# Mutating a nanobody against a DUF1330 protein

The starting design was a nanobody with no well-defined position on its target, a DUF1330 domain-containing protein from an Acidimicrobiales bacterium. Every structure and outcome here came from prediction, and no binding was measured.

Target sequence: MSTHVLVRYEIIDESAYQRYLELAGPTLAPHGGSLVAKGTETHHFEGGDSLSNFALLEFPNPDAAKAWYASDSYAEAKNARNGAGMMTLSIVES

Starting nanobody: EVQLVESGGGVVQPGGSLRLSCVASRIDISGQLMAWYRQTPGNQRDWLATIFGRVSISYADSVKGRFTVSRDNAKNTVYLQMNSLRPEDTALYYCRDLLYNYWGQGTLVTVSS

Structure prediction before any mutation:
Amino acid sequence: MSTHVLVRYEIIDESAYQRYLELAGPTLAPHGGSLVAKGTETHHFEGGDSLSNFALLEFPNPDAAKAWYASDSYAEAKNARNGAGMMTLSIVES
Amino acid sequence: EVQLVESGGGVVQPGGSLRLSCVASRIDISGQLMAWYRQTPGNQRDWLATIFGRVSISYADSVKGRFTVSRDNAKNTVYLQMNSLRPEDTALYYCRDLLYNYWGQGTLVTVSS
């Protein structure tokens, strides 16, 4: 059984967001994490909000995901994303 | 060991086109988060484009509309199609695996008359 982190986001500054990706991407593997899906909403059948993009991360367990989020290396990435846009991150169960 | 190898660089006149390739060995980049960069002497590498899967693609403003990234998962390869080339596109071009932070050695593109 895997643990997933759902990331929903909107980009205001594309270059700043790419800087976040450059810093954040390498932080995943040391915690057993990976990027398994990424996309953008292109049509709304019902509902919606301002966060039109998503990424789905996968970790071995909830503790690994929490350790990743709390890590010093991710904290550096988190600082770099300030001003890049809006983002929510949550652990999702299945 | 793990290698990313860029190719397809060369000399081209302004307005011309080139297609760059990035072939991976000893790492499977099929569908993975990959990016293209370029570097002029004395400067940092500038981000150009990022691709995940086949359709999750973004571009820097400086190349949007002129450059297209694509991939061939069967060949473990990503591509950068560069059209309407300008002298300021002269640079060493690199591909990068963003998850594991591997870089290629680069391929030189020169745009001059």

Residues are numbered sequentially along each chain, without an antibody numbering scheme. Each design was built on the best so far, the template, and compared with it. All mutations were in the binder.

## V55Y/Y100I

V55Y/Y100I ranked far higher than the start and became the template. The nanobody now settled on the target, yet neither Y55 in CDR2 nor I100 in CDR3 made a lasting contact. The contacts therefore did not explain the gain, and neither mutation could be credited alone.

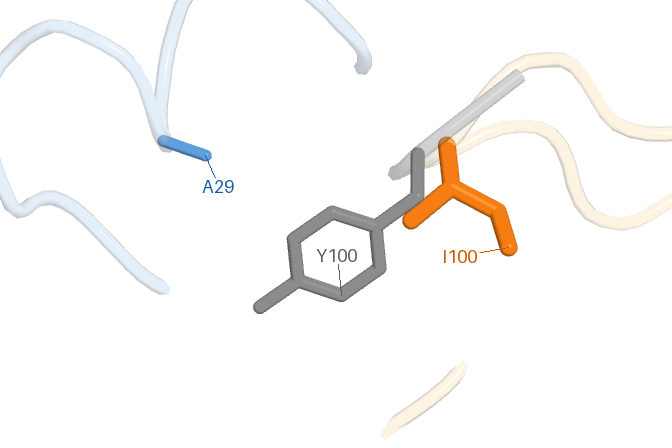
Y100I near target A29, with the old side chain gray, the new one orange and target residues blue. Each close-up shows one of several predicted models, with close polar atoms joined by dashes; the text follows the consensus of the predictions, so the two can differ.

## F52L

F52L was a much poorer predicted binder. In CDR2, F52 had lain against target strand residues L35, V36, A37 and K38. With leucine the pose became uncertain, perhaps because nothing in this template replaced the ring's broad coverage.

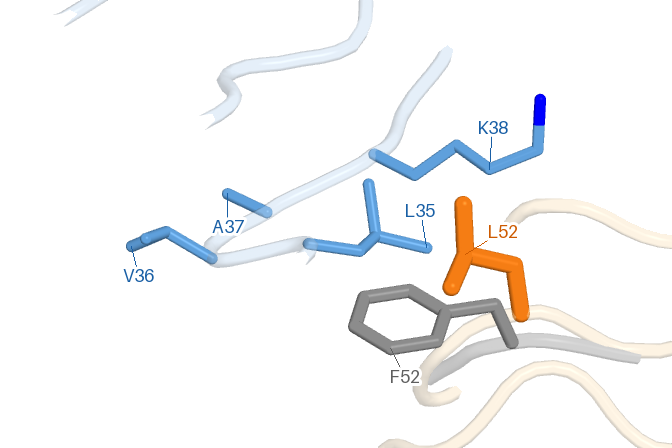
F52L overlaid on the template's pose, beside target L35, V36, A37 and K38.

## Q32H/F52L

Q32H/F52L also ranked far lower. Q32 in CDR1 had no stable contact to lose, and histidine there did not restore the pose that leucine at 52 had unsettled.

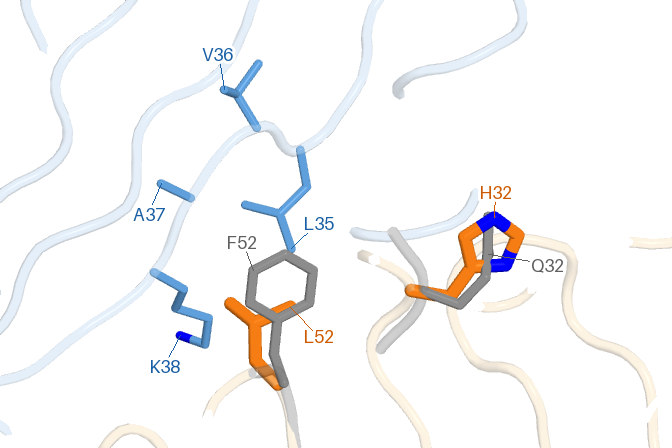
Q32H/F52L overlaid on the template's pose, with target L35 through K38.

## F52P

F52P underperformed badly in silico, leaving no reliable pose. Proline offers little surface to cover target L35 through K38, and it may also have constrained the CDR2 backbone.

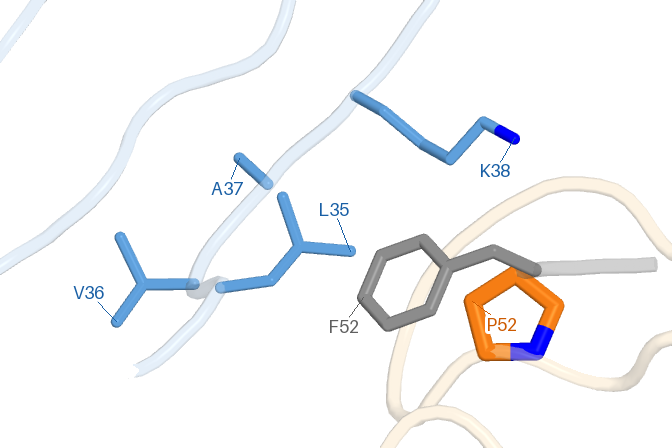
F52P beside target L35, V36, A37 and K38.

## S56G/L99V

S56G/L99V ranked well below the template. S56 in CDR2 had rested on target K38, and L99 in CDR3 on target G25. Glycine only grazed K38, while valine only grazed G25 and P26. Shortening both side chains probably loosened the fit.

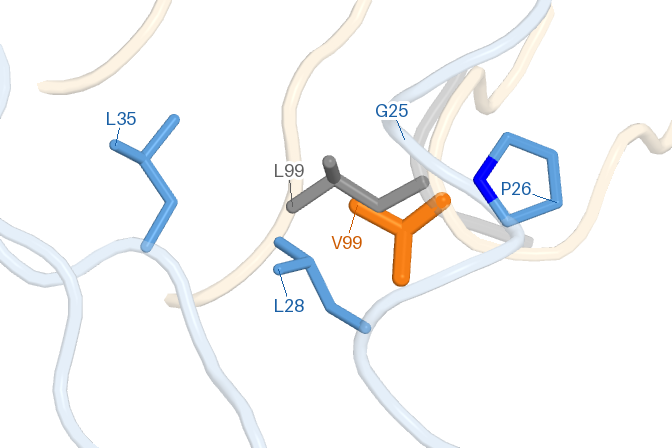
L99V with target G25, P26, L28 and L35.

## T50Q/S56Q

T50Q/S56Q was a far poorer predicted binder. In CDR2, T50 had hydrogen-bonded to target Q18, and S56 had met target K38. Glutamine can form hydrogen bonds too, but its length may have suited one or both sites poorly, and no clear pose remained.

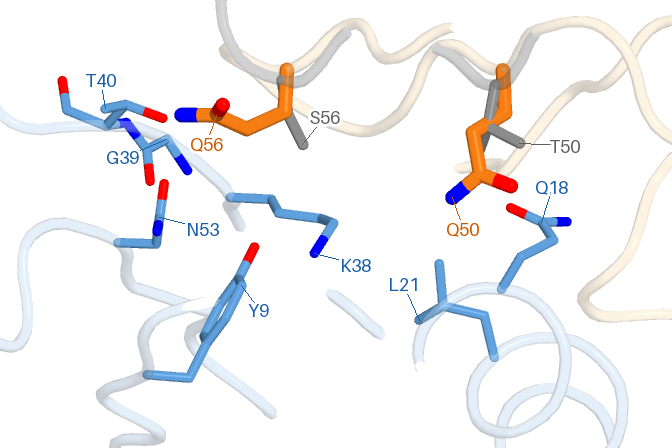
T50Q/S56Q overlaid on the template's pose, near target Q18, L21 and K38.

## S56R/L99I

S56R/L99I ranked much lower and could not be placed reliably. Arginine may have been repelled by target K38, where serine had sat. Isoleucine, branching nearer the backbone, may have fitted target G25 less well than leucine.

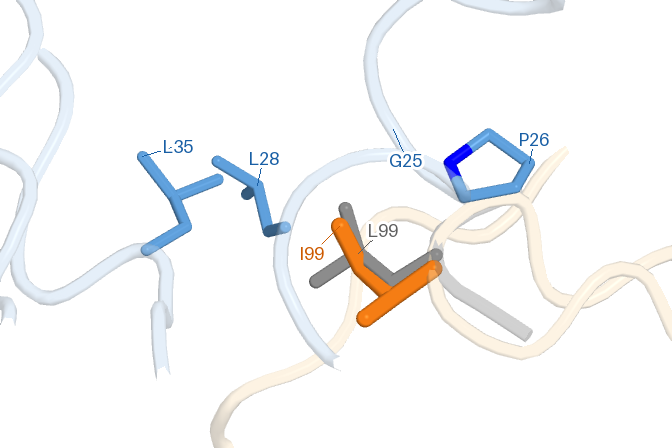
L99I with target G25, P26, L28 and L35.

## F52S

F52S heavily underperformed the template in silico and lost its pose. A small polar serine presumably left uncovered the largely nonpolar patch, target L35 through K38, that phenylalanine had occupied.

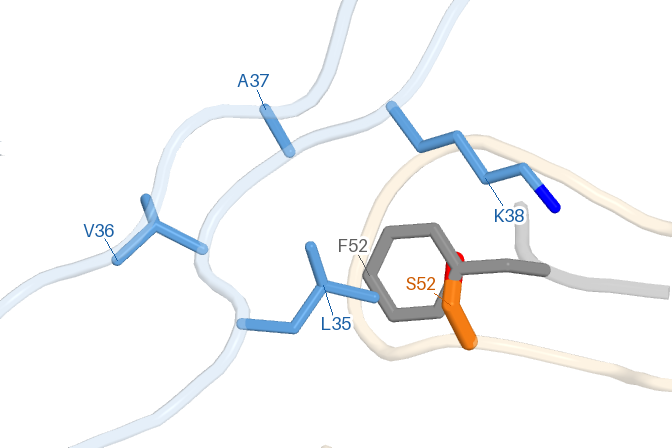
F52S beside target L35, V36, A37 and K38.

## L33M/L99I

L33M/L99I ranked far lower, without a settled pose. L33 in CDR1 had touched target L21 and K38, and L99 had covered target G25. Both replacements stayed hydrophobic, which suggested that shape mattered at one site or both.

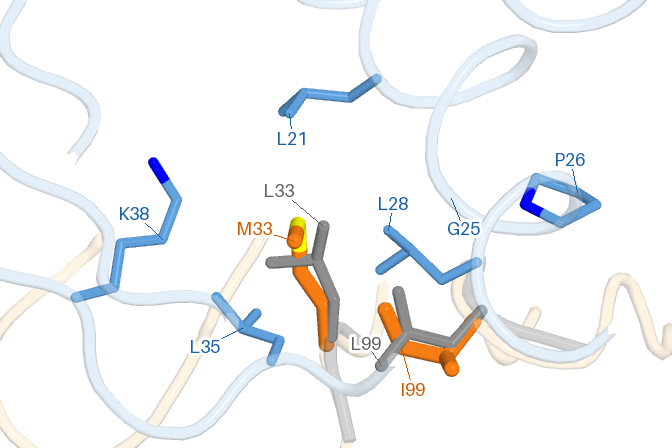
L33M/L99I with target L21, G25, P26, L35 and K38.

## G31M/F52L

G31M/F52L outperformed the template in silico and replaced it. In CDR1, G31 had brushed target L35, whereas methionine lightly reached L35, V36 and A37. Leucine at 52 left that patch, settling against target L21 and forming a backbone hydrogen bond with target K38.

The wider interface shifted too. Binder W47 gained contact with target S15, binder Y55 with target T42, and binder S58 with target E14, while binder S56 left target K38. Since F52L alone had ranked far lower, G31M made the difference here, plausibly by taking over the patch that phenylalanine vacated.

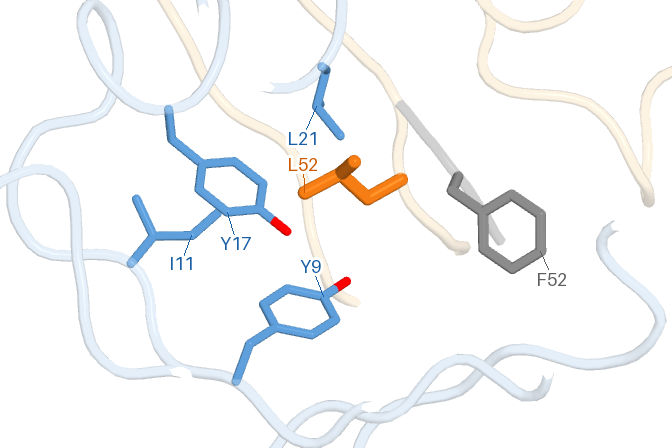
F52L with the earlier binder overlaid on the new pose, near target Y9, I11, Y17 and L21.

## Q32Y

Q32Y was a much poorer predicted binder. In the new template, Q32 made a backbone hydrogen bond with target K38. With tyrosine the whole pose became uncertain, possibly because its large ring disturbed CDR1.

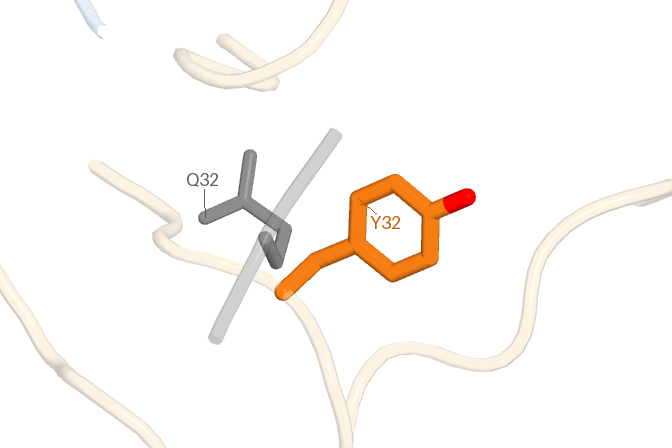
Q32Y, with no target residue close enough to be drawn.

## T50Y/R96K

T50Y/R96K ranked far below the template and had no dependable pose. Tyrosine may have been too bulky to keep T50's hydrogen bond to target Q18. In CDR3, R96 had formed a salt bridge with target E22, and lysine kept the charge but lacked arginine's reach and forked tip.

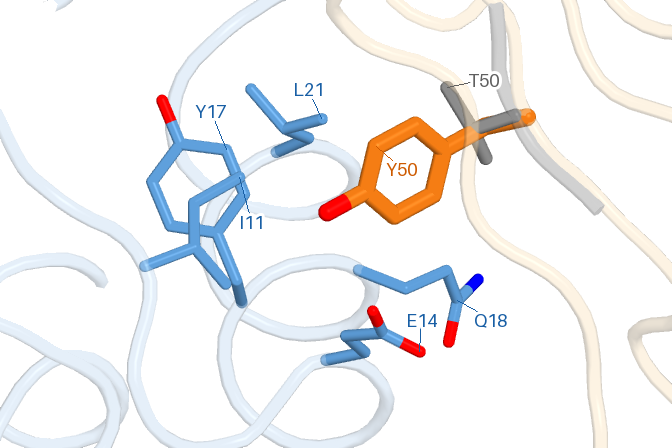
T50Y among target I11, E14, Y17, Q18 and L21.

## A35H/S58K

A35H/S58K underperformed by a wide margin in silico. Binder A35 in CDR1 had just reached target Q18, and S58 in CDR2 had rested on target E14. Although lysine might have paired with that glutamate, the pose was lost, perhaps through crowding by either larger residue.

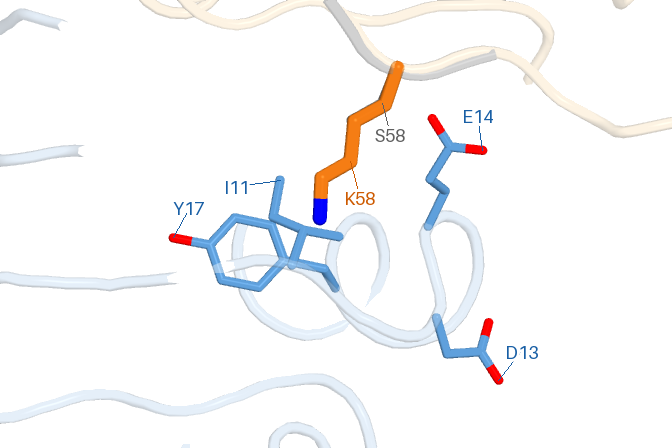
S58K overlaid on the template's pose, near target I11, D13, E14 and Y17.

## R96M/L98H

R96M/L98H ranked much lower, with no clear placement. Methionine could not keep the salt bridge to target E22, and histidine put a polar ring where L98 in CDR3 had met the nonpolar target L21. Either could have been responsible.

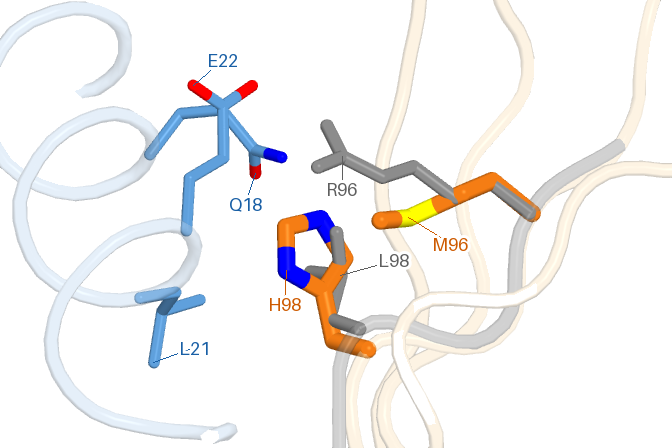
R96M/L98H overlaid on the template's pose, with target Q18, L21 and E22.

## R96W/N101Y

R96W/N101Y was a far poorer predicted binder, and its pose was unresolved. Tryptophan removed the charge facing target E22, while tyrosine added bulk where N101 in CDR3 had only skimmed target P26. The missing salt bridge seemed the likelier cause, though it was not isolated.

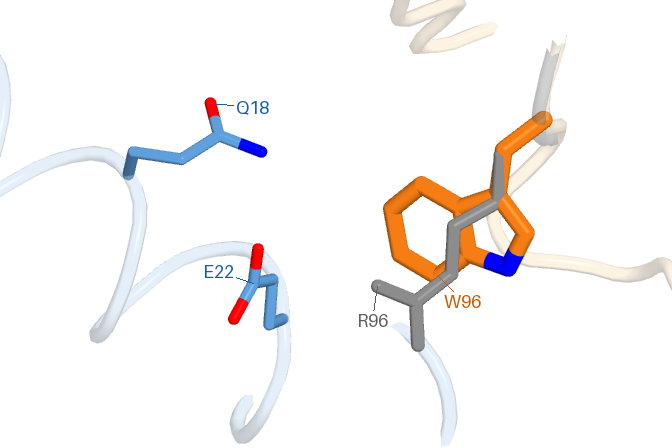
R96W overlaid on the template's pose, near target Q18 and E22.

## S30Q/T50S

S30Q/T50S ranked far lower and lost the pose. S30 in CDR1 had lightly touched target K38, and T50 had hydrogen-bonded to target Q18. Serine kept threonine's hydroxyl, so the missing methyl group may have mattered, or else the longer glutamine at 30 did.

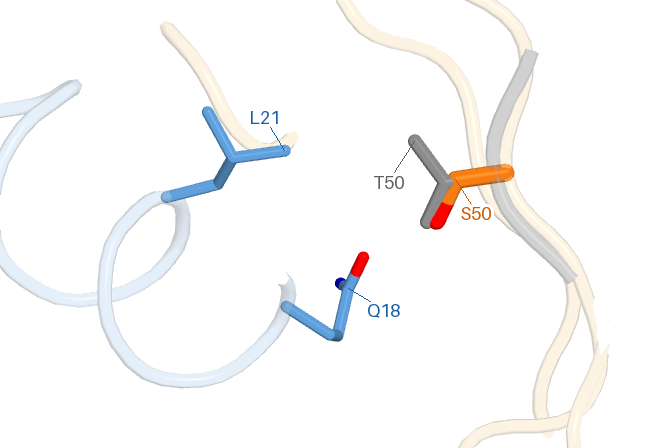
T50S overlaid on the template's pose, near target Q18 and L21.

## Q32H

Q32H was a better predicted binder and became the template. Glutamine's backbone hydrogen bond with target K38 gave way to only a faint touch, so this position's contacts did not explain the gain. The earlier design with H32 and L52 had lacked M31, again suggesting that these positions depended on one another.

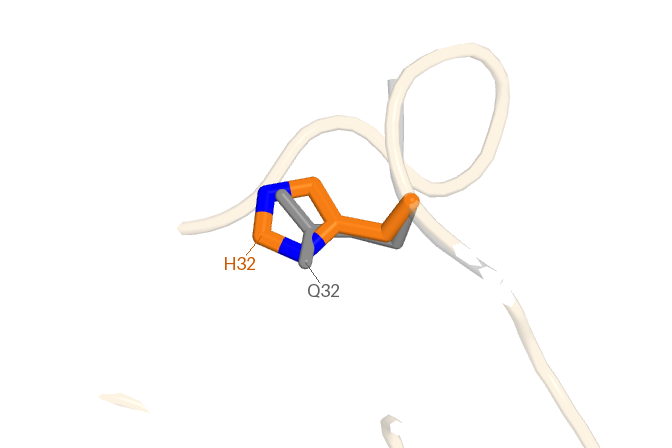
Q32H, with no target residue close enough to be drawn.

## R54K/I57T

R54K/I57T ranked much lower, leaving the pose uncertain. In CDR2, R54 had made no persistent contact and I57 had only brushed target E14. Such sparse contacts did not account for the loss.

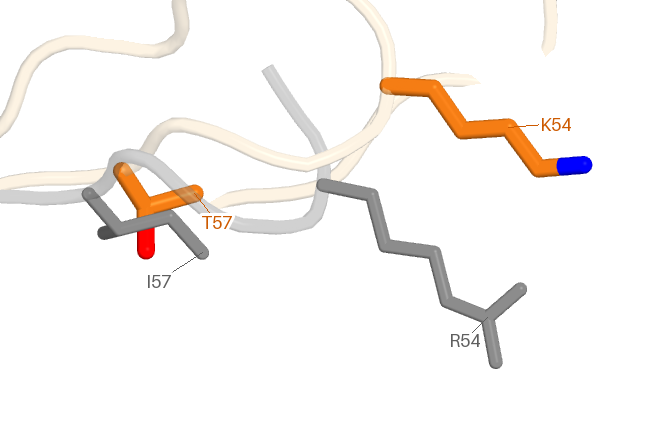
R54K/I57T, with no target residue close enough to be drawn.

## R96Y/L98K

R96Y/L98K sharply underperformed in silico and found no settled pose. Tyrosine gave up the salt bridge to target E22, and lysine put a charge where leucine had met target L21. Both probably suited that helix poorly.

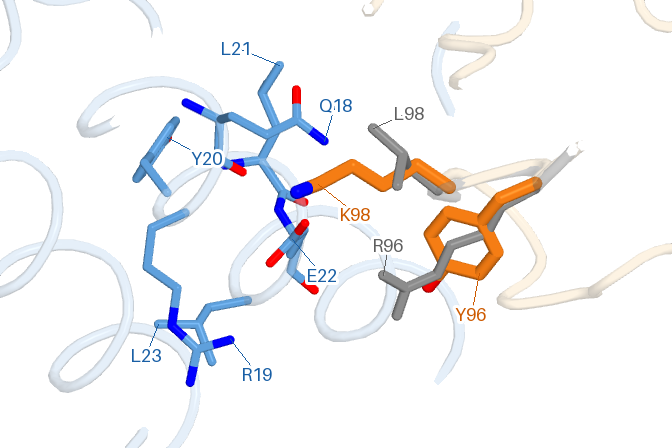
R96Y/L98K overlaid on the template's pose, along target Q18 through L23.

## The resulting design

The best design carried G31M/Q32H/F52L/V55Y/Y100I. It ranked far higher than the start and had a confidently predicted interface.

Final nanobody: EVQLVESGGGVVQPGGSLRLSCVASRIDISMHLMAWYRQTPGNQRDWLATILGRYSISYADSVKGRFTVSRDNAKNTVYLQMNSLRPEDTALYYCRDLLINYWGQGTLVTVSS

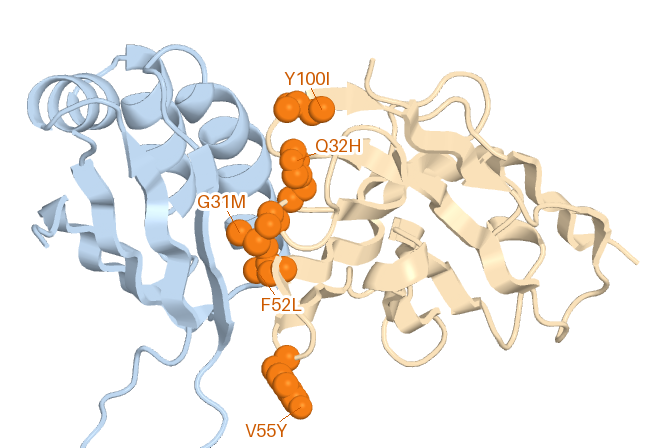
The final complex, with the target pale blue, the binder pale orange and side chains that differ from the start as orange spheres.

## What this target wants

The predictions favored polar partners for the target's helical E14, Q18 and E22. Binder R96 formed a salt bridge with E22, T50 hydrogen-bonded to Q18, and framework Y37 hydrogen-bonded to both. Framework W47 lay across target E14, S15 and Q18, also bonding to Q18. Target E14 met binder S58, made a backbone hydrogen bond with binder Y59 and formed a salt bridge with binder K64.

Beside these, the predictions favored hydrophobic side chains: binder L52 and L98 on target L21, L99 on target G25 and L35, M31 on target L35 through A37, and Y55 on target T40 and T42. Target K38 lay against binder L33 and made backbone hydrogen bonds with binder S30 and L52, although framework R71 left a like charge nearby. Histidine was preferred at binder position 32, for unclear reasons.

The predictions argued against shrinking F52 without methionine at 31, and against tyrosine at 32. Every design that replaced T50, R96, L98 or L99 also ranked far lower, even with similar chemistry, but each carried a second mutation, so those warnings applied to the pairs.